The starting design was an antibody Fv directed at a PqqD family protein from Geodermatophilus. Residues are numbered sequentially along each chain, with HC and LC marking the binder's heavy and light chains. All structures and outcomes described here were model predictions, not experimental measurements.

Target sequence: MTDVLAIEPQGEHQFVVRMSRREETAESWSNLSPGILDDLGVREDDEEVLVRRTVAYLLEHQDVADFPDVVELEDVVATYADYLDVIRSATSR

Starting design: VH: QVQLVQSGAEVKKPGASVKVSCKASGYTLTNDDIHWVRQAPGQGLEYMGWITLYNGDTNYAQKFQGRVTMTRDTSISTVYMEVRRLRSDDTAVYYCATPRLSNDVWGQGTLVTVSS VL: DIVMTQSPSSLSASVGDRVTITCRASQNISRLLHWYQHEPGKAPKLLIYAASRLGGGVTSRFSGSGSGTDFTLTISTLQPEDFATYYCLQYYSSVLTFGGGTKVDIK

Predicted starting complex, target first:
């Protein structure tokens, strides 16, 4: 199980995420462009939850050692065909 | 940087099967989905489905359910796309691709000709 | 599957013309649409991503607009190398779909 140790807002829809699994650690920057946030209907106070879910999703698709230094949300949407389905299912009522 | 290299052209008879390979390089990017698209002569681009190299998950367009199987061999960073019970209208150029926003990568295409 | 309706299916134009191609989605797909250029014998080339953003190395003669269900690709000043077939592709759904294509021929 991978532990997200910290998610730290940096302003302007940017976050630093620290994570670990066993003895491997990684630090990554998550960028949530305003355009994609509007498209997904994500409010500012929900951005950290989105970052957490996105990191959890990506850790089901790569190891901590291979986790990208920078995550652009638009890239995740374009790269992983089922990402939106998974994220919407987790947040849907 | 990711490159996608496909196997060579094939000539098949109706009823046979064809298996096209697509080899990805650039291992950090092989965790992406690999998509398959074809184009028959005089027709538009047709989406077939995708496979994830990391875990082998697949999703097929409805038209291809039951006739198409995608598999992987992670030891050589290769995916395979097989079309069974070939018909003449399966004659097409088959492409593999990994979609990226600014760095979309496509294989060179594999011509599959189905003729009696 | 999300149906992408592209129009026109073909057009004839001269070098220097302004060309407009449209794509309509059967449901709201936000801005999650690409435009591709395809020449026979070559792999498709990404022109526009996320409805309006230029792909790497793509000339600014190409532009895209739209959101929701209605999308437009514009070529401001048609050049000889632009005679090709153009496709929209939605990536909103986990089953991607292309539009039917628009063939741009020399007049």

The Fv sat on an acidic, largely helical surface. HC Leu101, LC Leu32 and LC Tyr91 covered the helix bearing target Val77 and Ala78, while HC Trp50 and Tyr54 lay against target Ala81–Asp82 and Glu60–Gln62, respectively. LC Arg31 and Arg53 formed salt bridges with target Asp39 and Glu74.

## Mutant 1

LC p.Ser30Gly/p.Arg31His altered two CDR-L1 residues. Ser30 had hydrogen-bonded to target Asp39, and Arg31 had paired with that carboxylate and bonded to the target Gly35 backbone. The model scored the pair as a gain, and both were carried forward. Gly30 only grazed Asp39, whereas His31 bonded to it through both backbone and side chain. The salt bridge thus seemed dispensable, although neither substitution could be credited alone.

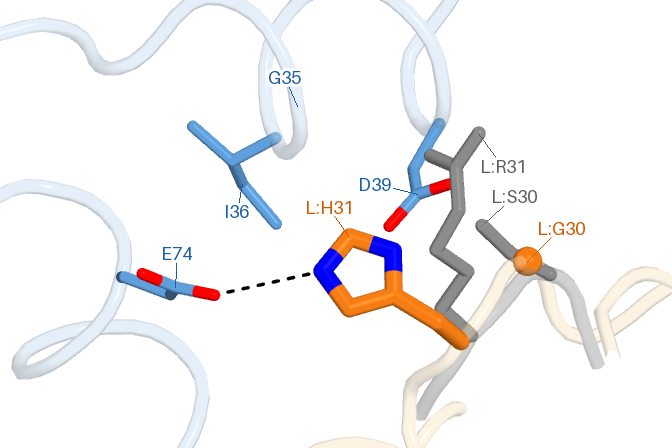
LC p.Ser30Gly/p.Arg31His near target Gly35, Ile36, Asp39 and Glu74, with old side chains in gray, new ones in orange and target residues in blue. The close-ups each come from a single predicted structure, whose polar contacts are dashed; only those that persist from model to model count as bonds in the text.

## Mutant 2

LC p.Leu32Tyr/p.Tyr92Arg replaced a leucine touching target Val77 and a CDR-L3 tyrosine bonded to target Arg88. In terms of predicted binding, this was a large step backward. No reliable docked arrangement emerged. Extra bulk beside Val77 or a positive charge facing Arg88 might have contributed.

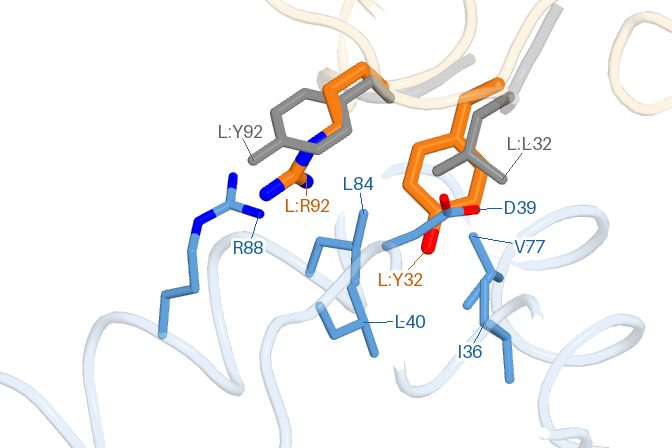
LC p.Leu32Tyr/p.Tyr92Arg, overlaid on the earlier pose, near target Ile36, Asp39, Val77 and Arg88.

## Mutant 3

LC p.Leu32Tyr alone enlarged the side chain resting on target Val77. Computed binding was impaired, though less severely than with the pair. Tyr32 reached target Ile36, Asp39, Val77 and Leu84 and hydrogen-bonded to Asp39, but the LC His31 backbone bond and LC Arg53 salt bridge disappeared. The ring may have been hard to accommodate among these particular neighbours.

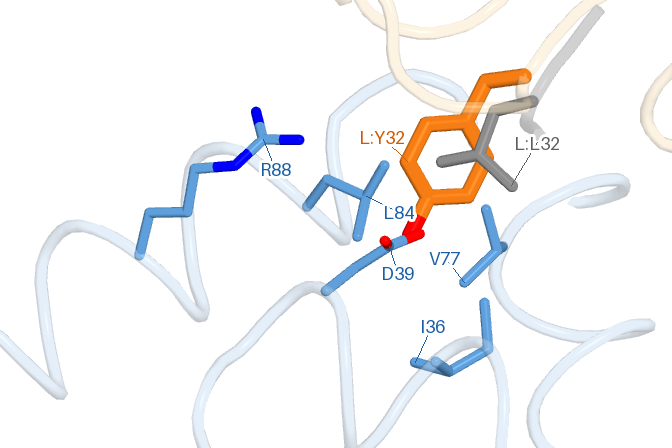
LC p.Leu32Tyr near target Ile36, Asp39, Val77 and Leu84.

## Mutant 4

LC p.Leu96Tyr changed a CDR-L3 residue that scarcely reached target Ala81. By the model's reckoning, the mutant bound about as well as the best design so far, and it was not adopted. Tyr96 settled against Ala81, and HC Asn31 gained a bond to the target His61 backbone. There appeared to be room for a ring, with little reward here.

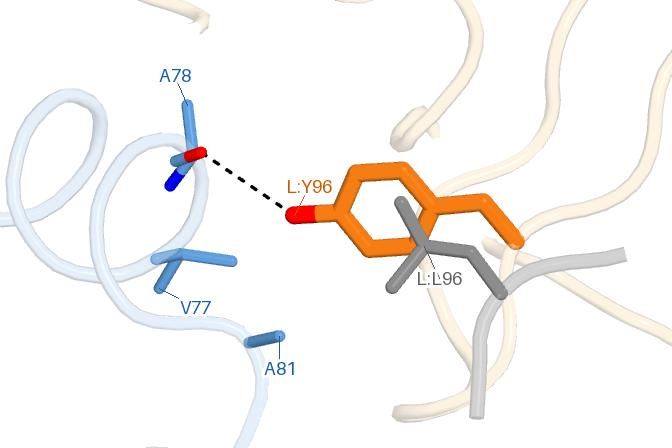
LC p.Leu96Tyr near target Val77, Ala78 and Ala81.

## Mutant 5

HC p.Asn31Tyr/LC p.Leu32Val enlarged a CDR-H1 residue touching target Gln62 and shortened the one on target Val77. Predicted association was strongly disfavored relative to the best design so far. The model could not place the Fv with confidence, so crowding near Gln62 and lost reach toward Val77 remained only possibilities.

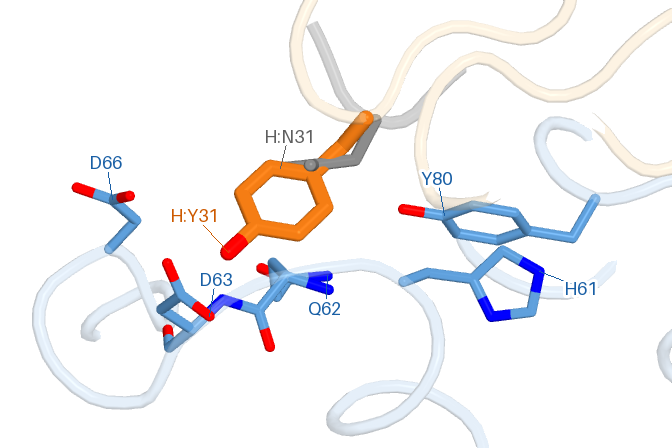
HC p.Asn31Tyr, overlaid on the earlier pose, near target His61, Gln62 and Asp63.

## Mutant 6

HC p.Leu101Pro altered the CDR-H3 residue lying across target Glu74, Asp75 and Ala78. The mutant showed improved predicted binding and became the best design so far. Pro101 rested on Ala78, LC Tyr49 gained a hydrogen bond to Asp75, and LC Arg53 lay against Glu74, although HC Asp33 approached the like-charged target Asp82. Compact, rigid proline may have steadied the loop and let its neighbours engage the helix.

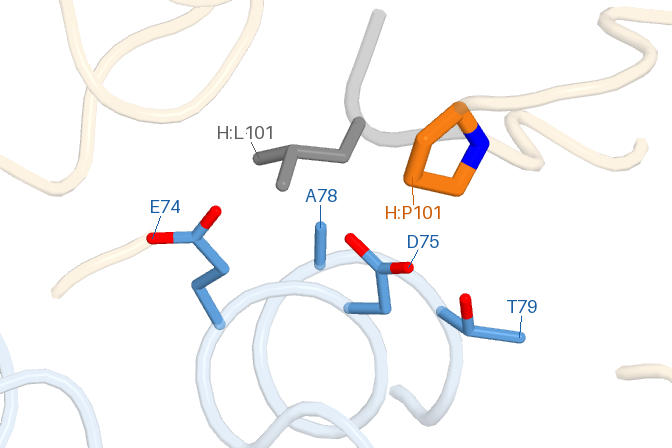
HC p.Leu101Pro near target Glu74, Asp75, Ala78 and Thr79.

## Mutant 7

LC p.Tyr92Arg replaced the tyrosine that lay against target Arg88 and bonded to it through the backbone. The model scored it as neutral, and Tyr92 was retained. Arg92 left Arg88 and merely brushed target Asp39 and Leu84. The Arg88 contact was therefore probably not essential in this background.

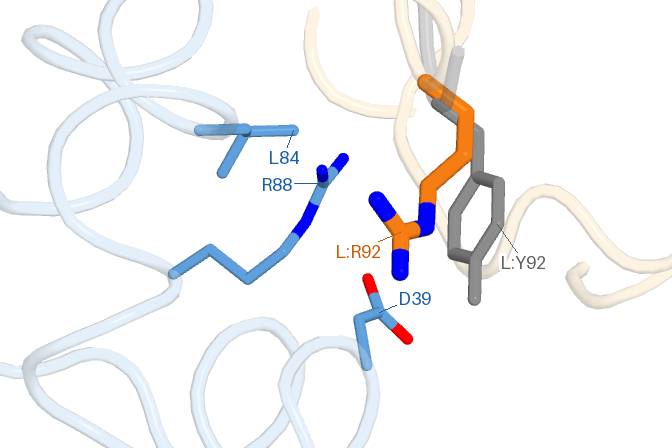
LC p.Tyr92Arg near target Asp39, Leu84 and Arg88.

## Mutant 8

HC p.Trp50Arg/HC p.Pro99Leu/LC p.Tyr91Glu changed three residues. Trp50 had covered target Ala81 and Asp82, Pro99 had grazed target Ala78, and Tyr91 had covered Val77 and Ala78 on the same helix. For predicted binding, this was a major step backward. No dependable complex was obtained. Exchanging two aromatic rings for charges over partly nonpolar surface was a plausible cause, but individual effects were unresolved.

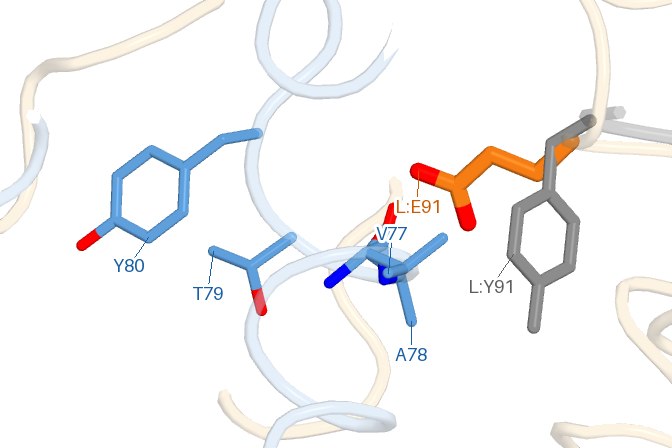
LC p.Tyr91Glu, overlaid on the earlier pose, near target Val77, Ala78, Thr79 and Tyr80.

## Mutant 9

LC p.Leu32Phe put a ring without a hydroxyl in place of the leucine on target Val77. Modelled binding was impaired. Phe32 touched the same four target residues as tyrosine had, without bonding to Asp39. HC contacts shifted, and LC Tyr49 lost its bond to target Asp75. Again, a ring introduced alone appeared to unsettle contacts elsewhere.

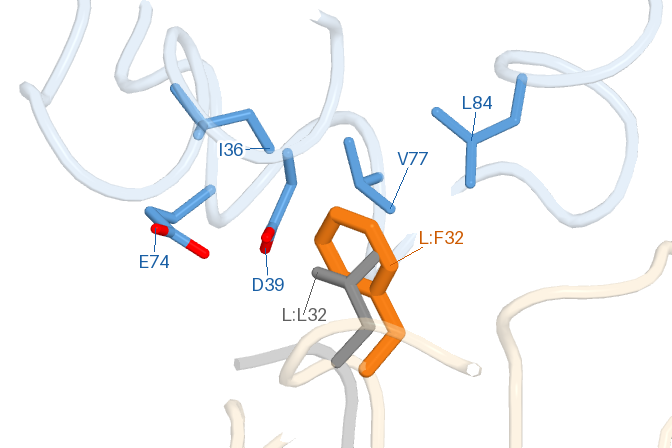
LC p.Leu32Phe near target Ile36, Asp39, Val77 and Leu84.

## Mutant 10

LC p.Tyr91Arg replaced the ring over target Val77 and Ala78. The model judged this mutant a weaker binder than the best design so far. Arg91 touched Ala78 and bonded to its backbone but no longer covered Val77. Despite the target's overall acidity, this nonpolar patch probably suited tyrosine better than a flexible cation.

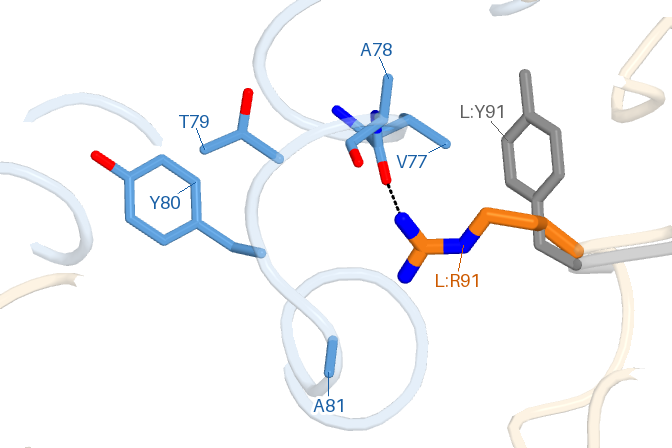
LC p.Tyr91Arg near target Val77, Ala78 and Ala81.

## Mutant 11

LC p.His31Lys replaced the histidine that lay against target Gly35 and Asp39 and bonded to the latter. Computed association was heavily disfavored. Lys31 kept only the backbone bond to Asp39 and formed no salt bridge. Together with the earlier replacement of arginine, this suggested that the imidazole's shape and hydrogen bonding mattered more than positive charge.

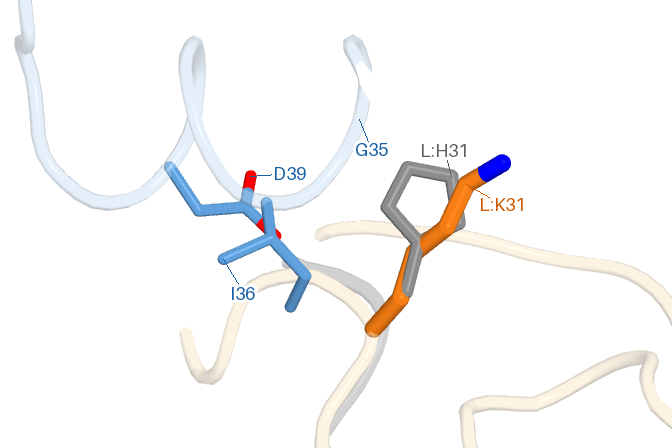
LC p.His31Lys near target Gly35, Ile36 and Asp39.

## Mutant 12

LC p.Gly30Lys added a long, basic side chain where glycine had just reached target Asp39. The mutant showed reduced predicted binding. Lys30 touched Asp39 without forming a salt bridge, while LC His31 and Tyr92 lost their backbone bonds to target Asp39 and Arg88. The position seemed better suited to a small residue.

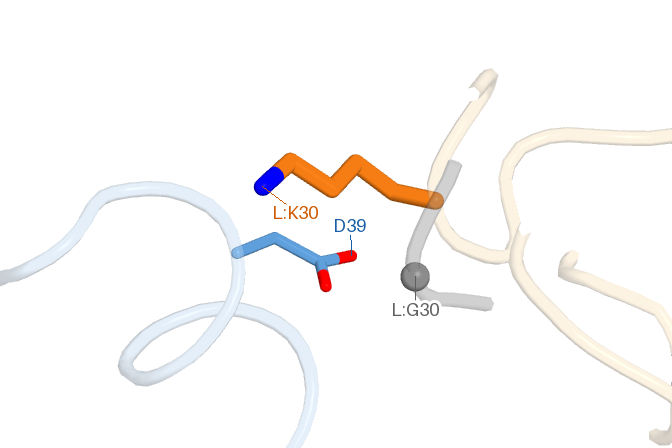
LC p.Gly30Lys near target Asp39.

## Mutant 13

HC p.Asp32Pro/LC p.Leu32Tyr changed a CDR-H1 aspartate that by then had no stable target contact, together with the leucine on target Val77. The model scored the pair as a loss. Pro32 skimmed target Thr79 and Tyr80, and Tyr32 bonded to target Asp39 and touched Val77 and Leu84. LC His31 gained a bond to target Glu74, but HC Asn31 left target His61. The contacts offered no clear explanation.

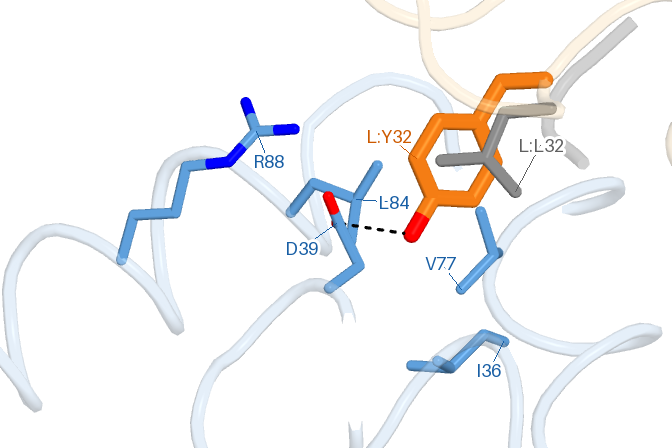
LC p.Leu32Tyr near target Ile36, Asp39, Val77 and Leu84.

## Mutant 14

LC p.Gly30Ser/p.Leu32Tyr/p.Leu96Tyr combined three substitutions. Gly30 had grazed target Asp39, Leu32 had touched target Val77, and Leu96 had no consistent contact. In predicted binding, the mutant improved on the best design so far, and all three were carried forward.

Ser30 lay against Asp39, and Tyr96 against target Ala81. Tyr32 spanned target Ile36, Val77 and Leu84 and bonded to Asp39, while LC His31 traded its Asp39 bonds for one to target Glu74. Tyr32 had previously appeared only in unfavorable mutants and Tyr96 had been neutral, so the gain probably depended on the combination. Ser30 or Tyr96 may have helped seat the ring at position 32, but no mutant separated their roles.

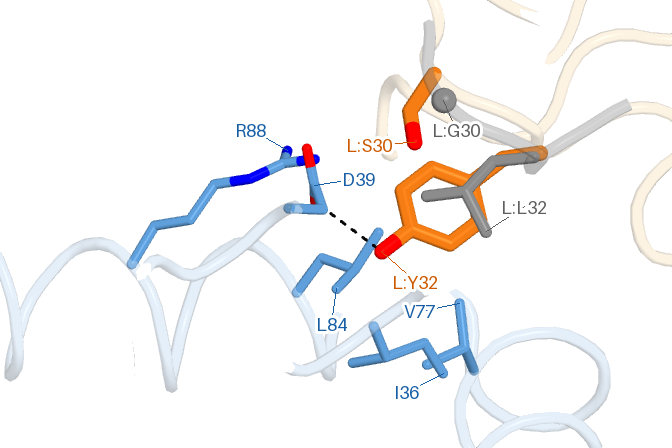
LC p.Gly30Ser/p.Leu32Tyr near target Ile36, Asp39, Val77 and Leu84.

## Mutant 15

HC p.Pro101Ser replaced the proline now resting on target Asp75 and Ala78. Binding was predicted to be impaired. Ser101 bonded to Asp75 but left Ala78, LC Tyr49 lost its Asp75 bond, and HC Arg100 left target Thr79. Although LC Arg53 regained its salt bridge, the new polar contacts apparently could not replace proline's rigidity and nonpolar fit.

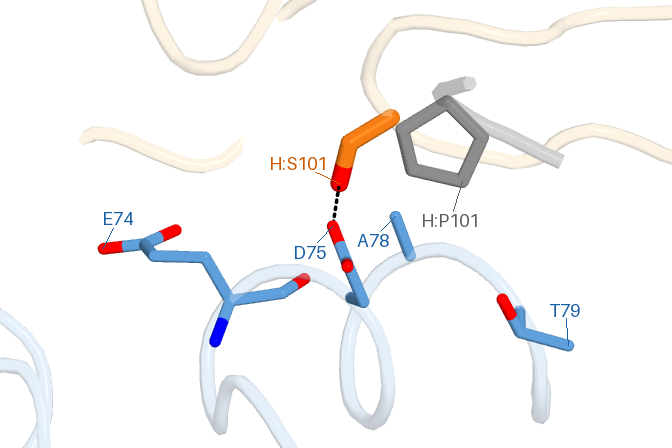
HC p.Pro101Ser near target Glu74, Asp75, Ala78 and Thr79.

## Mutant 16

HC p.Arg100Gln/LC p.Tyr91Phe removed the charge from a residue touching target Thr79 and the hydroxyl from the ring over target Val77 and Ala78. The model rated the mutant a far weaker binder. Its placement was too uncertain to assign contacts. Losing a cation near an acidic surface may have mattered, as may losing the hydroxyl, but neither was tested alone.

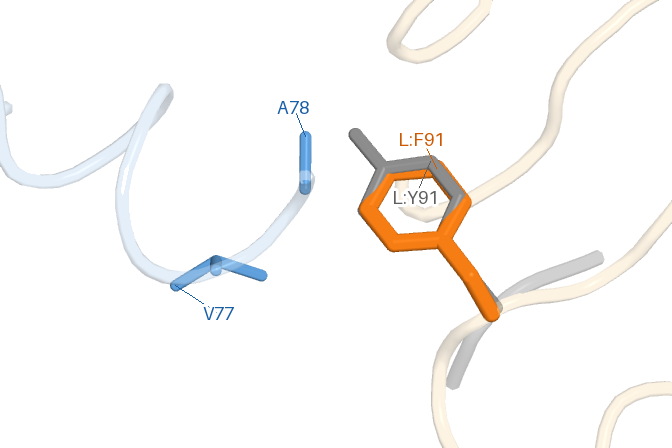
LC p.Tyr91Phe, overlaid on the earlier pose, near target Val77 and Ala78.

## Mutant 17

HC p.Tyr54Pro/LC p.Tyr32Trp/LC p.Tyr91Ile replaced three tyrosines. On the target, Tyr54 had touched Glu60 and His61; Tyr32, Ile36, Asp39, Val77 and Leu84; and Tyr91, Val77 and Ala78. Predicted association was disfavored relative to the best design so far. Pro54 retained only His61 and Ile91 only Val77. Trp32 kept the Asp39 bond and reached target Glu74, which LC His31 no longer contacted. Reduced coverage and a displaced histidine could both have contributed.

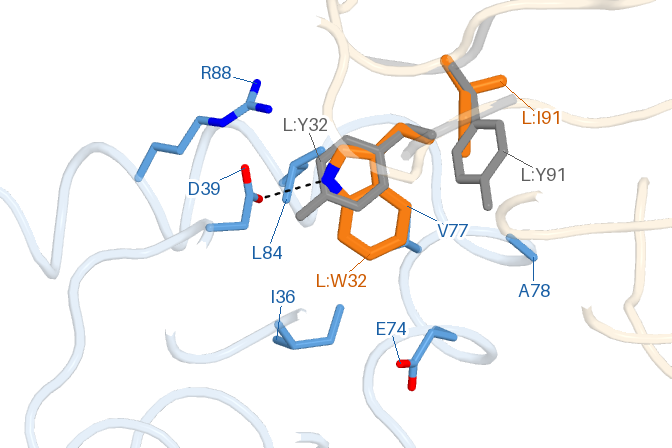
LC p.Tyr32Trp/p.Tyr91Ile near target Ile36, Asp39, Glu74, Val77, Ala78 and Leu84.

## The final design

Mutant 14 was the best overall, with far better predicted binding than the start and a moderately confident interface. It carried HC p.Leu101Pro and LC p.Arg31His/p.Leu32Tyr/p.Leu96Tyr, with LC position 30 restored to serine.

Final sequence: VH: QVQLVQSGAEVKKPGASVKVSCKASGYTLTNDDIHWVRQAPGQGLEYMGWITLYNGDTNYAQKFQGRVTMTRDTSISTVYMEVRRLRSDDTAVYYCATPRPSNDVWGQGTLVTVSS VL: DIVMTQSPSSLSASVGDRVTITCRASQNISHYLHWYQHEPGKAPKLLIYAASRLGGGVTSRFSGSGSGTDFTLTISTLQPEDFATYYCLQYYSSVYTFGGGTKVDIK

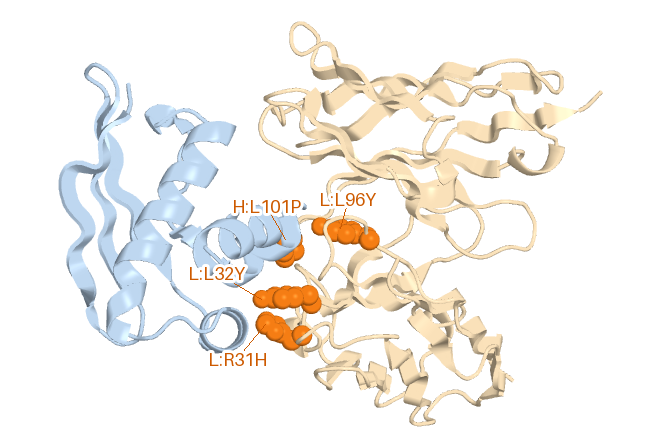
The final complex, with the target in pale blue, the binder in pale orange and side chains differing from the start as orange spheres.

The predictions favored nonpolar cover over target Val77, Ala78 and Ala81, bordered by hydrogen bonds to the surrounding carboxylates. At the centre, they favored compact, rigid HC Pro101 and aromatic LC Tyr91. In CDR-L1, they favored a small residue at 30 and histidine at 31, with tyrosine at 32 preferred only in the mutant also carrying LC Ser30 and Tyr96. LC Tyr49 supplied a bond to target Asp75, while LC position 92 tolerated arginine in one background. HC Trp50, Tyr54 and Arg100 also lined the interface, but were changed only in combinations.

The models argued against lysine at LC 30 or 31, arginine at LC 91, serine at HC 101, and an aromatic ring introduced alone at LC 32. On this acidic target, they favored side chains that fitted alongside their neighbours over added positive charge.